# Pairing a minibinder with an acetyltransferase's sheet

How does a small protein grip a site that mixes backbone hydrogen-bonding groups, oily side chains and charges? Polar groups that give up water need new partners, while nonpolar surfaces need a matching shape. Here the problem is posed by [ribosomal protein bS18]-alanine N-acetyltransferase from Lachnospiraceae.

Target sequence: MWIRPMLLSDVEAIRRLESDIFSDAWSENNIKDYRVLAYIVFRVNEDEAELFRIATDMQYRGLGCGHKLMNFMISNLRDMKVKKVFLEVRCKNEDAISLYEHYGFKKIGIRKEYYSDPTDDALLMEGYIKC

Starting binder, 85 residues: MVEELKQALLEGVLDGVARAEIDVGGRTIRVPLQPDPRIRTYTIQIIIIDSNGNVMTIEIDRRDNRVDVRADEDFQPDFNIRPFR

Predicted starting complex, target first:
């Protein structure tokens, strides 16, 4: 079970949660849909990993969910003794590329016209997990 | 409900299904289950955060075809697995 003490760093998410907790009965007429805010999918094989997908809700951009998910992944990968992580991302996905570069991922190659609808090149990136 | 998802994913793994699709909180998450013939073993992890910051994790270990699903007590989104195709 993941403990909300992942709270270690996300002041904005904690603040939002506290606001919801302190909401009075005045919001009882509102039915809120419970939604997935963000998710990450990755594969581990021995000392290497591949990041398949990281996704965040557009309405909640700026809450640091991408960073939170990357931190979760990196922590898990370190515990599993993974040394190297790679990924493929649309070249036009500047937000994702910036996130990956923040975590030390480097561009290592391009696959031309790898994606469709619309056509886009794939940027290959690689990162290393430090002990 | 967590146990039901775990069992369904395990069935897909054992049946050799290439991909599972999990509906969680109005989103569909595609999970690759297909063995990579070049790689003898691997683990797939999925970490999901709901709008309240609660976490659900799914771990699929192809070394022994094990599935583990855990969710914070307050994880609110409904989840289910779509029929395999």
């Amino acid at each position: 079970m993941w403990i909300r003490p992942m709270l270690l760093s996300d002041v904005e998410a904690i603040r939002r949660l506290e606001s919801d907790i302190f909401s009075d009965a005045w919001s009882e007429n509102n039915i809120k849909d419970y939604r997935v805010l963000a998710y990450i999918v990755f594969r581990v094989n021995e000392d290497e990993a591949e990041l398949f997908r990281i996704a965040t809700d557009m309405q909640y951009r700026g809450l640091g969910c991408g960073h939170k998910l990357m931190n979760f992944m990196i922590s898990n990968l370190r515990d599993m003794k993974v040394k190297k992580v790679f990924l493929e991302v649309r070249c036009k996905n500047e937000d994702a590329i910036s996130l990956y570069e923040h975590y030390g991922f480097k561009k290592i190659g391009i696959r031309k016209e790898y994606y469709s609808d619309p056509t886009d090149d794939a940027l290959l990136m690689e990162g290393y997990i430090k002990c | 409900m967590v146990e039901e998802l775990k069992q369904a994913l395990l069935e897909g793994v054992l049946d050799g299904v290439a991909r599972a699709e999990i509906d969680v909180g109005g989103r569909t998450i595609r999970v690759p289950l297909q063995p990579d013939p070049r790689i003898r073993t691997y683990t797939i992890q999925i970490i999901i955060i709901d709008s309240n910051g609660n976490v659900m994790t799914i771990e699929i270990d192809r070394r022994d075809n094990r599935v583990d699903v855990r969710a914070d007590e307050d994880f609110q989104p409904d989840f289910n697995i779509r029929p395999f195709r």

All structures and outcomes here are computed predictions, untested by experiment.

The binder's third strand, called the central strand here, pairs with the target backbone from Leu37 to Val44. Its side chains meet the target's sheet and a neighbouring helix. Each variant is compared with the parent sequence, meaning the best design so far. Residues belong to the binder unless assigned to the target.

## The central strand and its neighbours

What does p.Ile39Tyr + p.Ile44Phe + p.Ile49His + p.Asn54Thr do?

Prediction: Expected affinity is about unchanged, and the parent sequence stays. Phe44 rests against target Arg43 as isoleucine did, and His49 keeps the backbone hydrogen bonds to target Leu37 and Ala38. Tyr39 adds contact with target Phe86, but the binder shifts and Gln45 loses its hydrogen bond to target Asn76. Gains and losses may cancel.

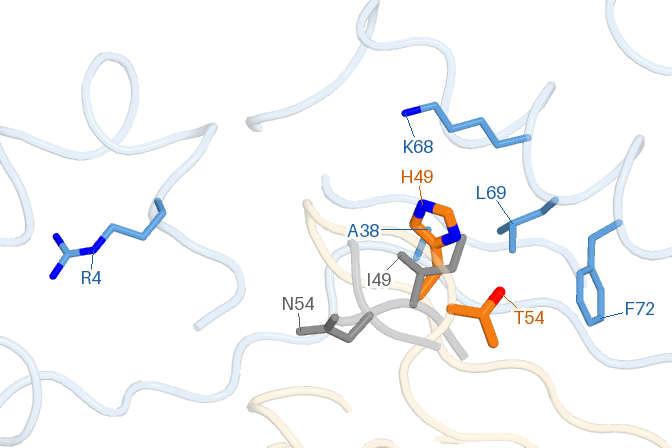
The swaps p.Ile49His + p.Asn54Thr appear near target Ala38, Leu69 and Phe72, with old side chains gray, new ones orange and target residues blue. Here and below, any dashes link polar atoms that lie close in one sampled model; the text goes by what most predictions agree on, which may be fewer bonds.

How does p.Ile39Thr + p.Ile47Arg fare?

Prediction: The pair is predicted to weaken binding and is dropped. Ile47 nestles among target Ile40, Phe42, Leu69 and Phe72, whereas Arg47 keeps its backbone bond but lies against only target Phe72. Thr39 still meets target Asn45. A charge probably suits the oily patch around position 47 poorly, though that swap is not tested alone.

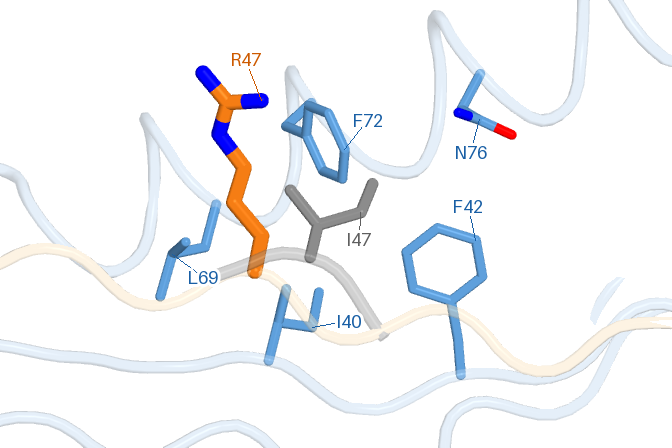
The swap p.Ile47Arg is shown among target Ile40, Phe42, Leu69 and Phe72.

What follows from p.Ile39Gln + p.Thr43Trp + p.Ser51Glu + p.Glu73Gln?

Prediction: This variant is far less likely to bind, by the model, and is discarded. In the parent sequence, Thr43 and Ser51 bond to the backbone of target Val44 and Arg35, at opposite ends of the pairing. The variant cannot be placed reliably, so its contacts offer no explanation.

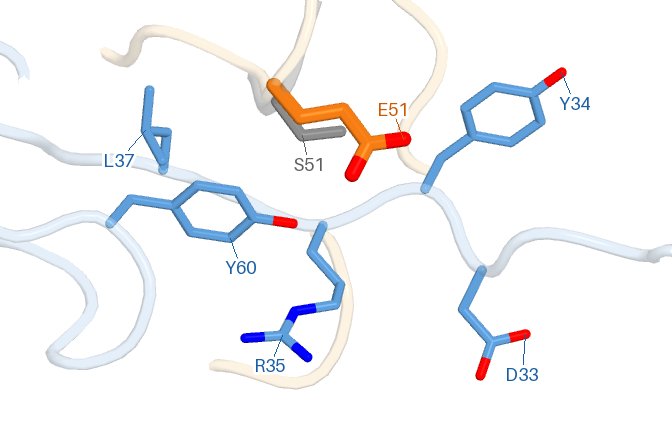
Laid onto the parent's pose, p.Ser51Glu appears beside target Arg35, Leu37 and Tyr60.

What happens with p.Ile47Leu + p.Ile49Trp?

Prediction: Modelled stability stays about level, and neither swap is adopted. Both positions keep their backbone bonds. Leu47 retains side-chain packing only with target Phe72, while Trp49 exchanges target Leu69 for target Ala38 and Cys65. Leucine sheds the same contacts as arginine did, suggesting that staying nonpolar matters or that tryptophan compensates.

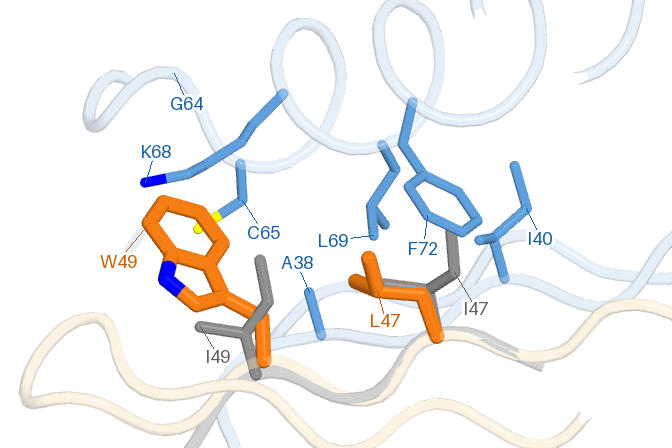
With the old binder laid onto the new pose, p.Ile47Leu + p.Ile49Trp appears near target Ala38, Cys65, Lys68 and Phe72.

Does p.Gly25Trp + p.Ile29Trp + p.Asp36Glu + p.Ile48Val alter binding?

Prediction: It is expected to reduce affinity, so the parent sequence stands. Originally, Ile29 and Ile48 both touch target Tyr39, and Asp36 forms a salt bridge with target Arg43. Added tryptophans might crowd the interface, but without a dependable structure this is a guess.

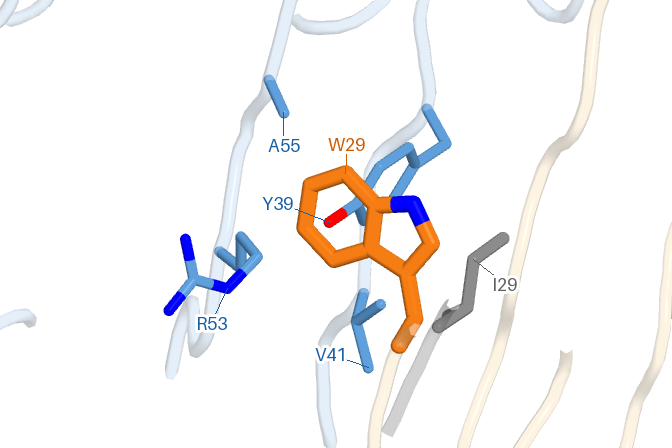
Overlaid on the parent's pose, p.Ile29Trp is shown with target Tyr39, Val41 and Arg53.

What is the effect of p.Val24Glu + p.Gln45Val + p.Ile46Ser + p.Glu73Arg?

Prediction: These swaps are predicted to destabilize the complex greatly and are rejected. No trustworthy arrangement emerges. Valine cannot make Gln45's side-chain hydrogen bond to target Asn76, and polar groups replace the nonpolar Val24 and Ile46 that cover target Val36 and Val41. Any of these changes could contribute.

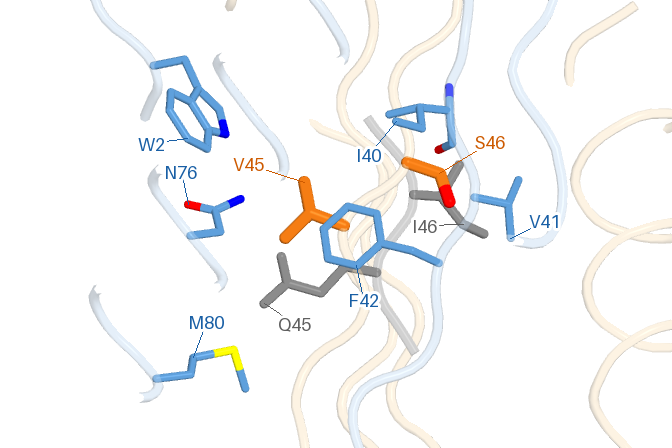
The swaps p.Gln45Val + p.Ile46Ser are laid onto the parent's pose near target Val41, Phe42 and Asn76.

## The sheet face and flanking loops

Where does p.Arg27Lys + p.Asp50Asn + p.Val55Glu + p.Gln76Ile lead?

Prediction: Binding is predicted to weaken, and the variant is set aside. Lys27 does not reproduce arginine's salt bridge to target Asp57. Glu55 leaves target Phe72 for a salt bridge with target Lys68, and the shifted binder loses Thr43's backbone bond to target Val44. The new charge pair apparently cannot repay the losses.

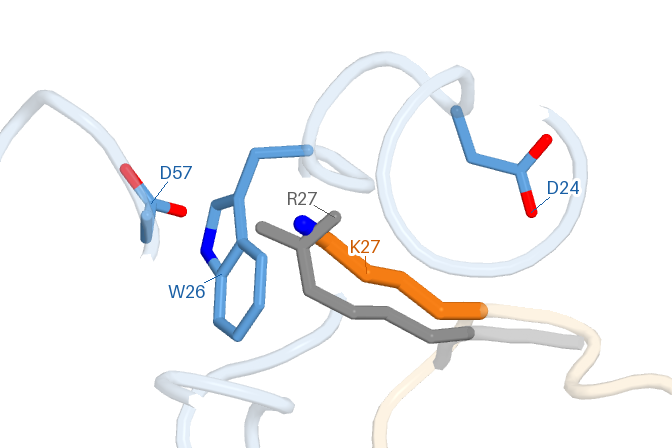
The swap p.Arg27Lys appears with target Asp24, Trp26 and Asp57, the old binder laid onto the new pose.

How does the complex respond to p.Ile44Ser + p.Thr57Trp?

Prediction: The pair is predicted to destabilize it and is not kept. Ile44 lies against target Arg43, while Thr57 has no lasting target contact. Serine may be too small and polar to replace that packing, but the variant's placement is uncertain and tryptophan could also contribute.

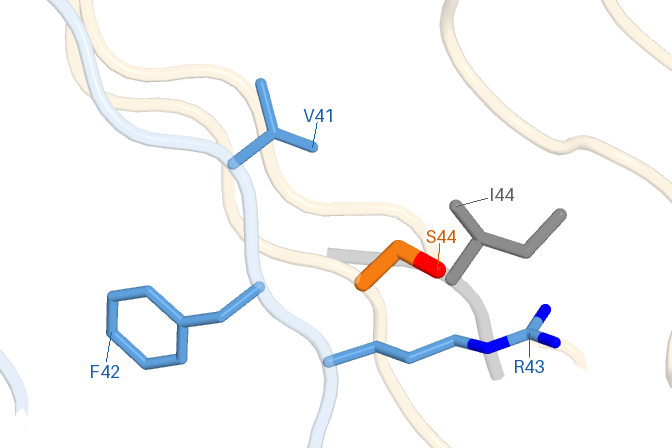
The swap p.Ile44Ser is drawn beside target Val41, Phe42 and Arg43.

What comes of p.Arg27Gln + p.Pro83Leu?

Prediction: This variant is expected to enhance affinity greatly and becomes the parent sequence. Gln27 gives up the salt bridge to target Asp57 and lies against target Val36 and Tyr39. As the binder shifts, Gly25 gains a backbone hydrogen bond to target Val36, and Thr41 bonds to target Asn45. Neutral glutamine may allow better seating, although Leu83, lacking a steady target contact, could act through the fold.

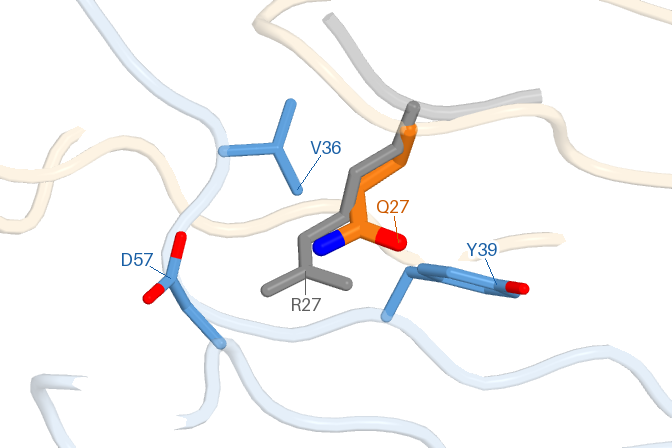
The swap p.Arg27Gln is shown near target Val36, Tyr39 and Asp57, with the old binder on the new pose.

What does p.Gln76Asp + p.Pro77Phe + p.Asn80Thr + p.Leu83Phe change?

Prediction: The variant is about as likely to bind, by the model, so the parent sequence remains. Asp76 hydrogen-bonds with target Tyr34, and Phe77 reaches beyond proline's contact there to target Arg35 and Val36. Ile44, however, parts from target Arg43, perhaps offsetting the extra loop contacts.

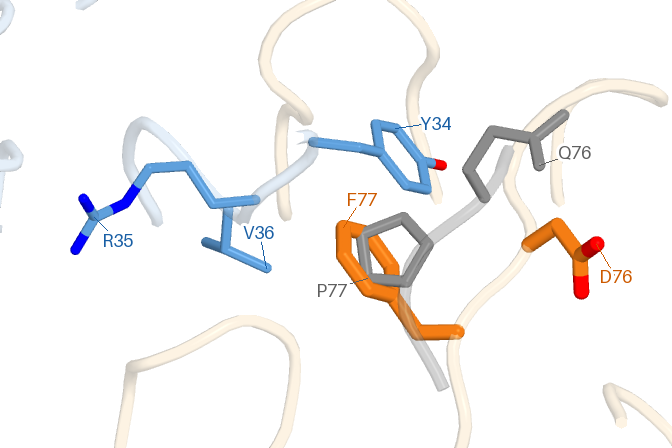
With the old binder on the new pose, p.Gln76Asp + p.Pro77Phe appears beside target Tyr34, Arg35 and Val36.

How does p.Thr28Phe + p.Gln76Tyr + p.Arg82His + p.Leu83Ile compare?

Prediction: It is predicted to weaken binding sharply and is dropped. Tyr76 only grazes target Tyr34, where glutamine made fuller contact, and the other swapped residues add no firm contact. Gly25 loses its bond to target Val36 and Ile44 leaves target Arg43, so the harm may come indirectly from repositioning.

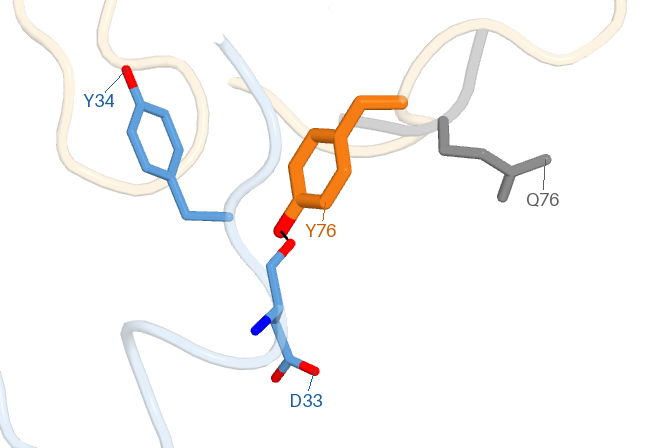
The swap p.Gln76Tyr is drawn near target Asp33 and Tyr34, the old binder overlaid on the new pose.

What results from p.Thr41Lys + p.Ile44Lys?

Prediction: A large reduction in affinity is expected, and the parent sequence holds. Lys41 loses threonine's hydrogen bond to target Asn45, and position 44 moves its contact from target Arg43 to target Val41. Positive charge near that arginine may be unfavorable, even though Asp36 regains a salt bridge to it.

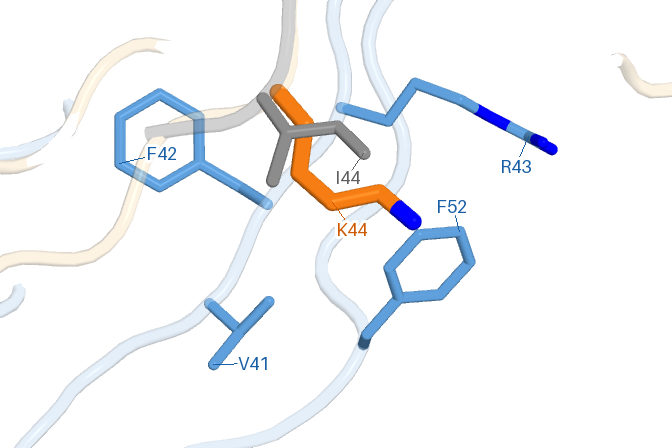
The swap p.Ile44Lys is shown with target Val41, Arg43 and Phe52.

## Along the paired strands and their ends

What happens with p.Gln34Arg + p.Ser51Val + p.Met56Ala + p.Asn65Asp?

Prediction: The set is predicted to stabilize the complex greatly, and all four swaps enter the parent sequence. Val51 keeps serine's backbone bond to target Arg35 and adds packing against target Arg35, Leu37 and Tyr60. Covering this surface with a nonpolar group is a plausible cause. The other three residues make no steady target contact, but indirect effects remain possible.

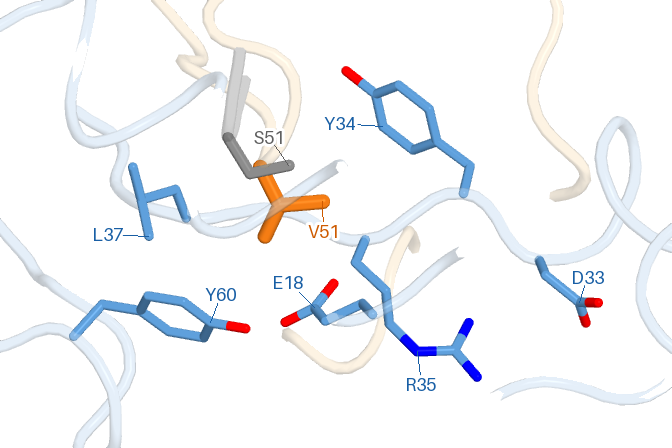
The swap p.Ser51Val appears among target Arg35, Leu37 and Tyr60.

How does p.Thr43Ile + p.Gln45Leu + p.Val51Ser + p.Asn52Asp fare?

Prediction: By the model it is less likely to bind, and it is not retained. Ile43 and Leu45 both reach target Met80, but Gln45's hydrogen bond to target Asn76 disappears, as does Val51's packing. The new oily contacts seem an insufficient exchange.

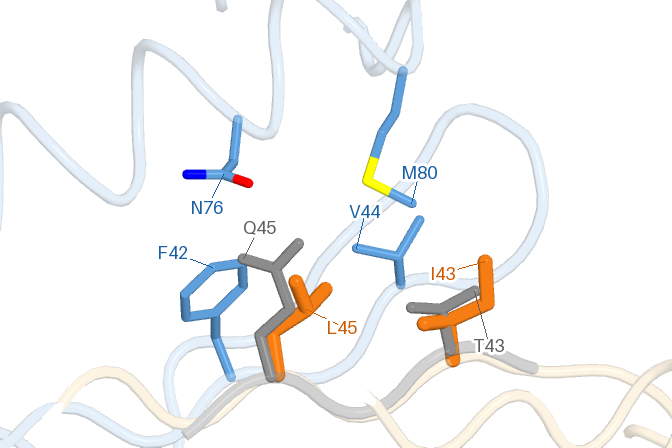
The swaps p.Thr43Ile + p.Gln45Leu appear near target Phe42, Asn76 and Met80, with the old binder on the new pose.

What follows from p.Gly25Ala + p.Ile46Trp + p.Ile47His + p.Asp78Leu?

Prediction: Much weaker binding is predicted, leaving the parent sequence in place. Ala25 loses glycine's backbone bond to target Val36, His47 trades target Leu69 for target Phe72, and Gln45 no longer bonds to target Asn76. Trp46 still touches target Val41. Extra bulk and a polar ring in the oily patch may both disturb the fit.

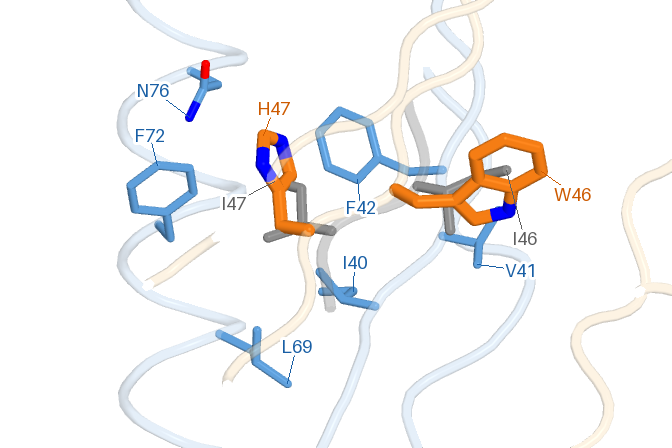
With the old binder on the new pose, p.Ile46Trp + p.Ile47His is shown near target Ile40, Val41, Phe42 and Phe72.

What is the effect of p.Gln27Met + p.Pro32Leu + p.Ile48Thr + p.Ile49Asn?

Prediction: The variant is predicted to destabilize the complex severely and is discarded. The binder sits differently, with Asn49 bonding to target Arg35 instead of pairing with target Leu37 and Ala38. Met27 lacks the hydrogen bond that Gln27 now makes to target Asp57, and Leu32 loses proline's contact with target Phe52. Polar replacements in the central strand may help upset its alignment.

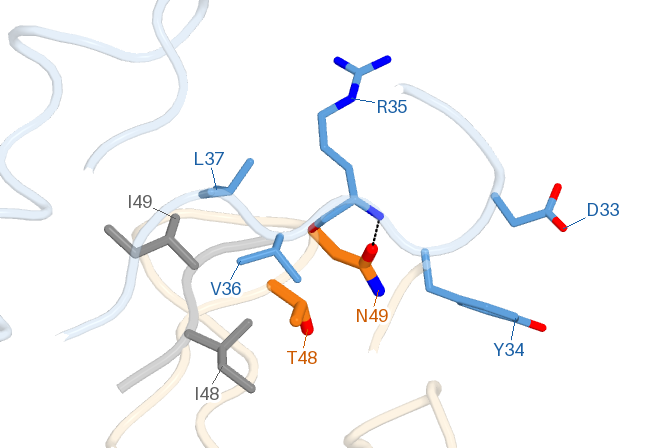
The swaps p.Ile48Thr + p.Ile49Asn are drawn beside target Arg35, Val36 and Leu37, the old binder laid onto the new pose.

Where does p.Tyr42Phe + p.Ile46Leu lead?

Prediction: The pair is expected to reduce affinity markedly and is rejected. Phe42 still meets target Arg43, but position 46 switches from target Val41 to target Tyr39. Gly25 and Thr28 lose their hydrogen bonds to the target. Isoleucine's branch near the backbone, which favors strands, may matter here, though so may the missing tyrosine hydroxyl.

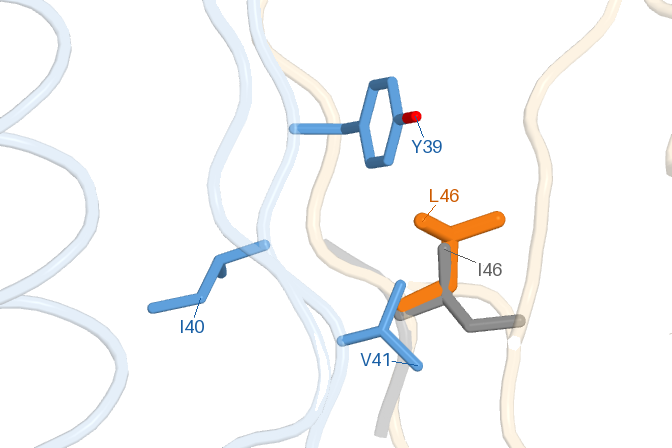
The swap p.Ile46Leu appears with target Tyr39, Ile40 and Val41, the old binder overlaid on the new pose.

What does p.Thr43Asp + p.Val51Ser do?

Prediction: The model makes this variant far less likely to bind, and it is dropped. Both positions keep their backbone bonds. Ser51 gains a hydrogen bond to target Asp33 but loses valine's packing, again suggesting that nonpolar contact matters here. Asp43 brings a charge against target Met80, which may add to the cost.

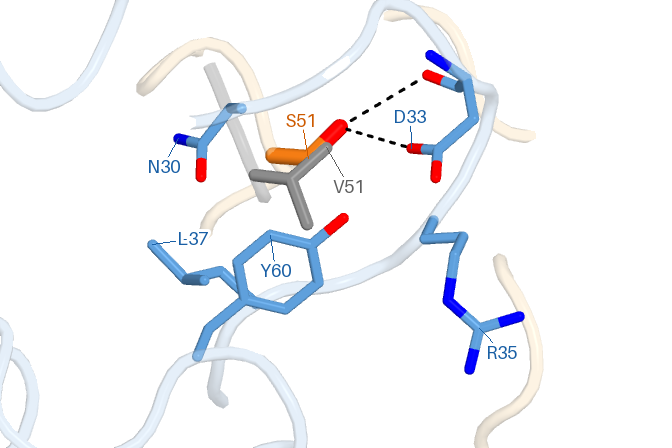
With the old binder on the new pose, p.Val51Ser is shown near target Asp33, Arg35, Leu37 and Tyr60.

## The whole interface

The best design carries p.Arg27Gln + p.Gln34Arg + p.Ser51Val + p.Met56Ala + p.Asn65Asp + p.Pro83Leu. It is predicted to bind far more strongly than the starting binder, with a confidently modelled interface.

Final sequence: MVEELKQALLEGVLDGVARAEIDVGGQTIRVPLRPDPRIRTYTIQIIIIDVNGNVATIEIDRRDDRVDVRADEDFQPDFNIRLFR

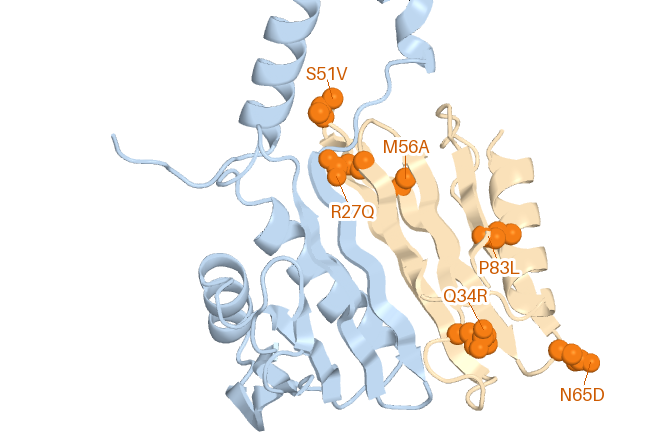
The final complex shows the target in pale blue, the binder in pale orange and side chains that differ from the start as orange spheres.

The predictions favor a binder whose positions 43, 45, 47, 49 and 51 pair with the target backbone. Because swaps come in groups, individual side-chain preferences are inferences. Gln45 supplies a polar partner for target Asn76, a nonpolar residue at 47 suits the patch around target Phe42, and Val51 covers target Leu37 and Tyr60. Position 44 appears to want a sizeable nonpolar group, and 46 an isoleucine against target Val41. Position 49 is more forgiving, accommodating histidine or tryptophan. On the flank, the predictions favor Gly25 and neutral, polar Gln27 beside target Val36.

They disfavor variants with charge at 43, 44, 47 or 51, serine at 44 or 51, asparagine at 49, or a reshaped side chain at 46. Above all, they favor added packing that leaves the backbone pairing intact.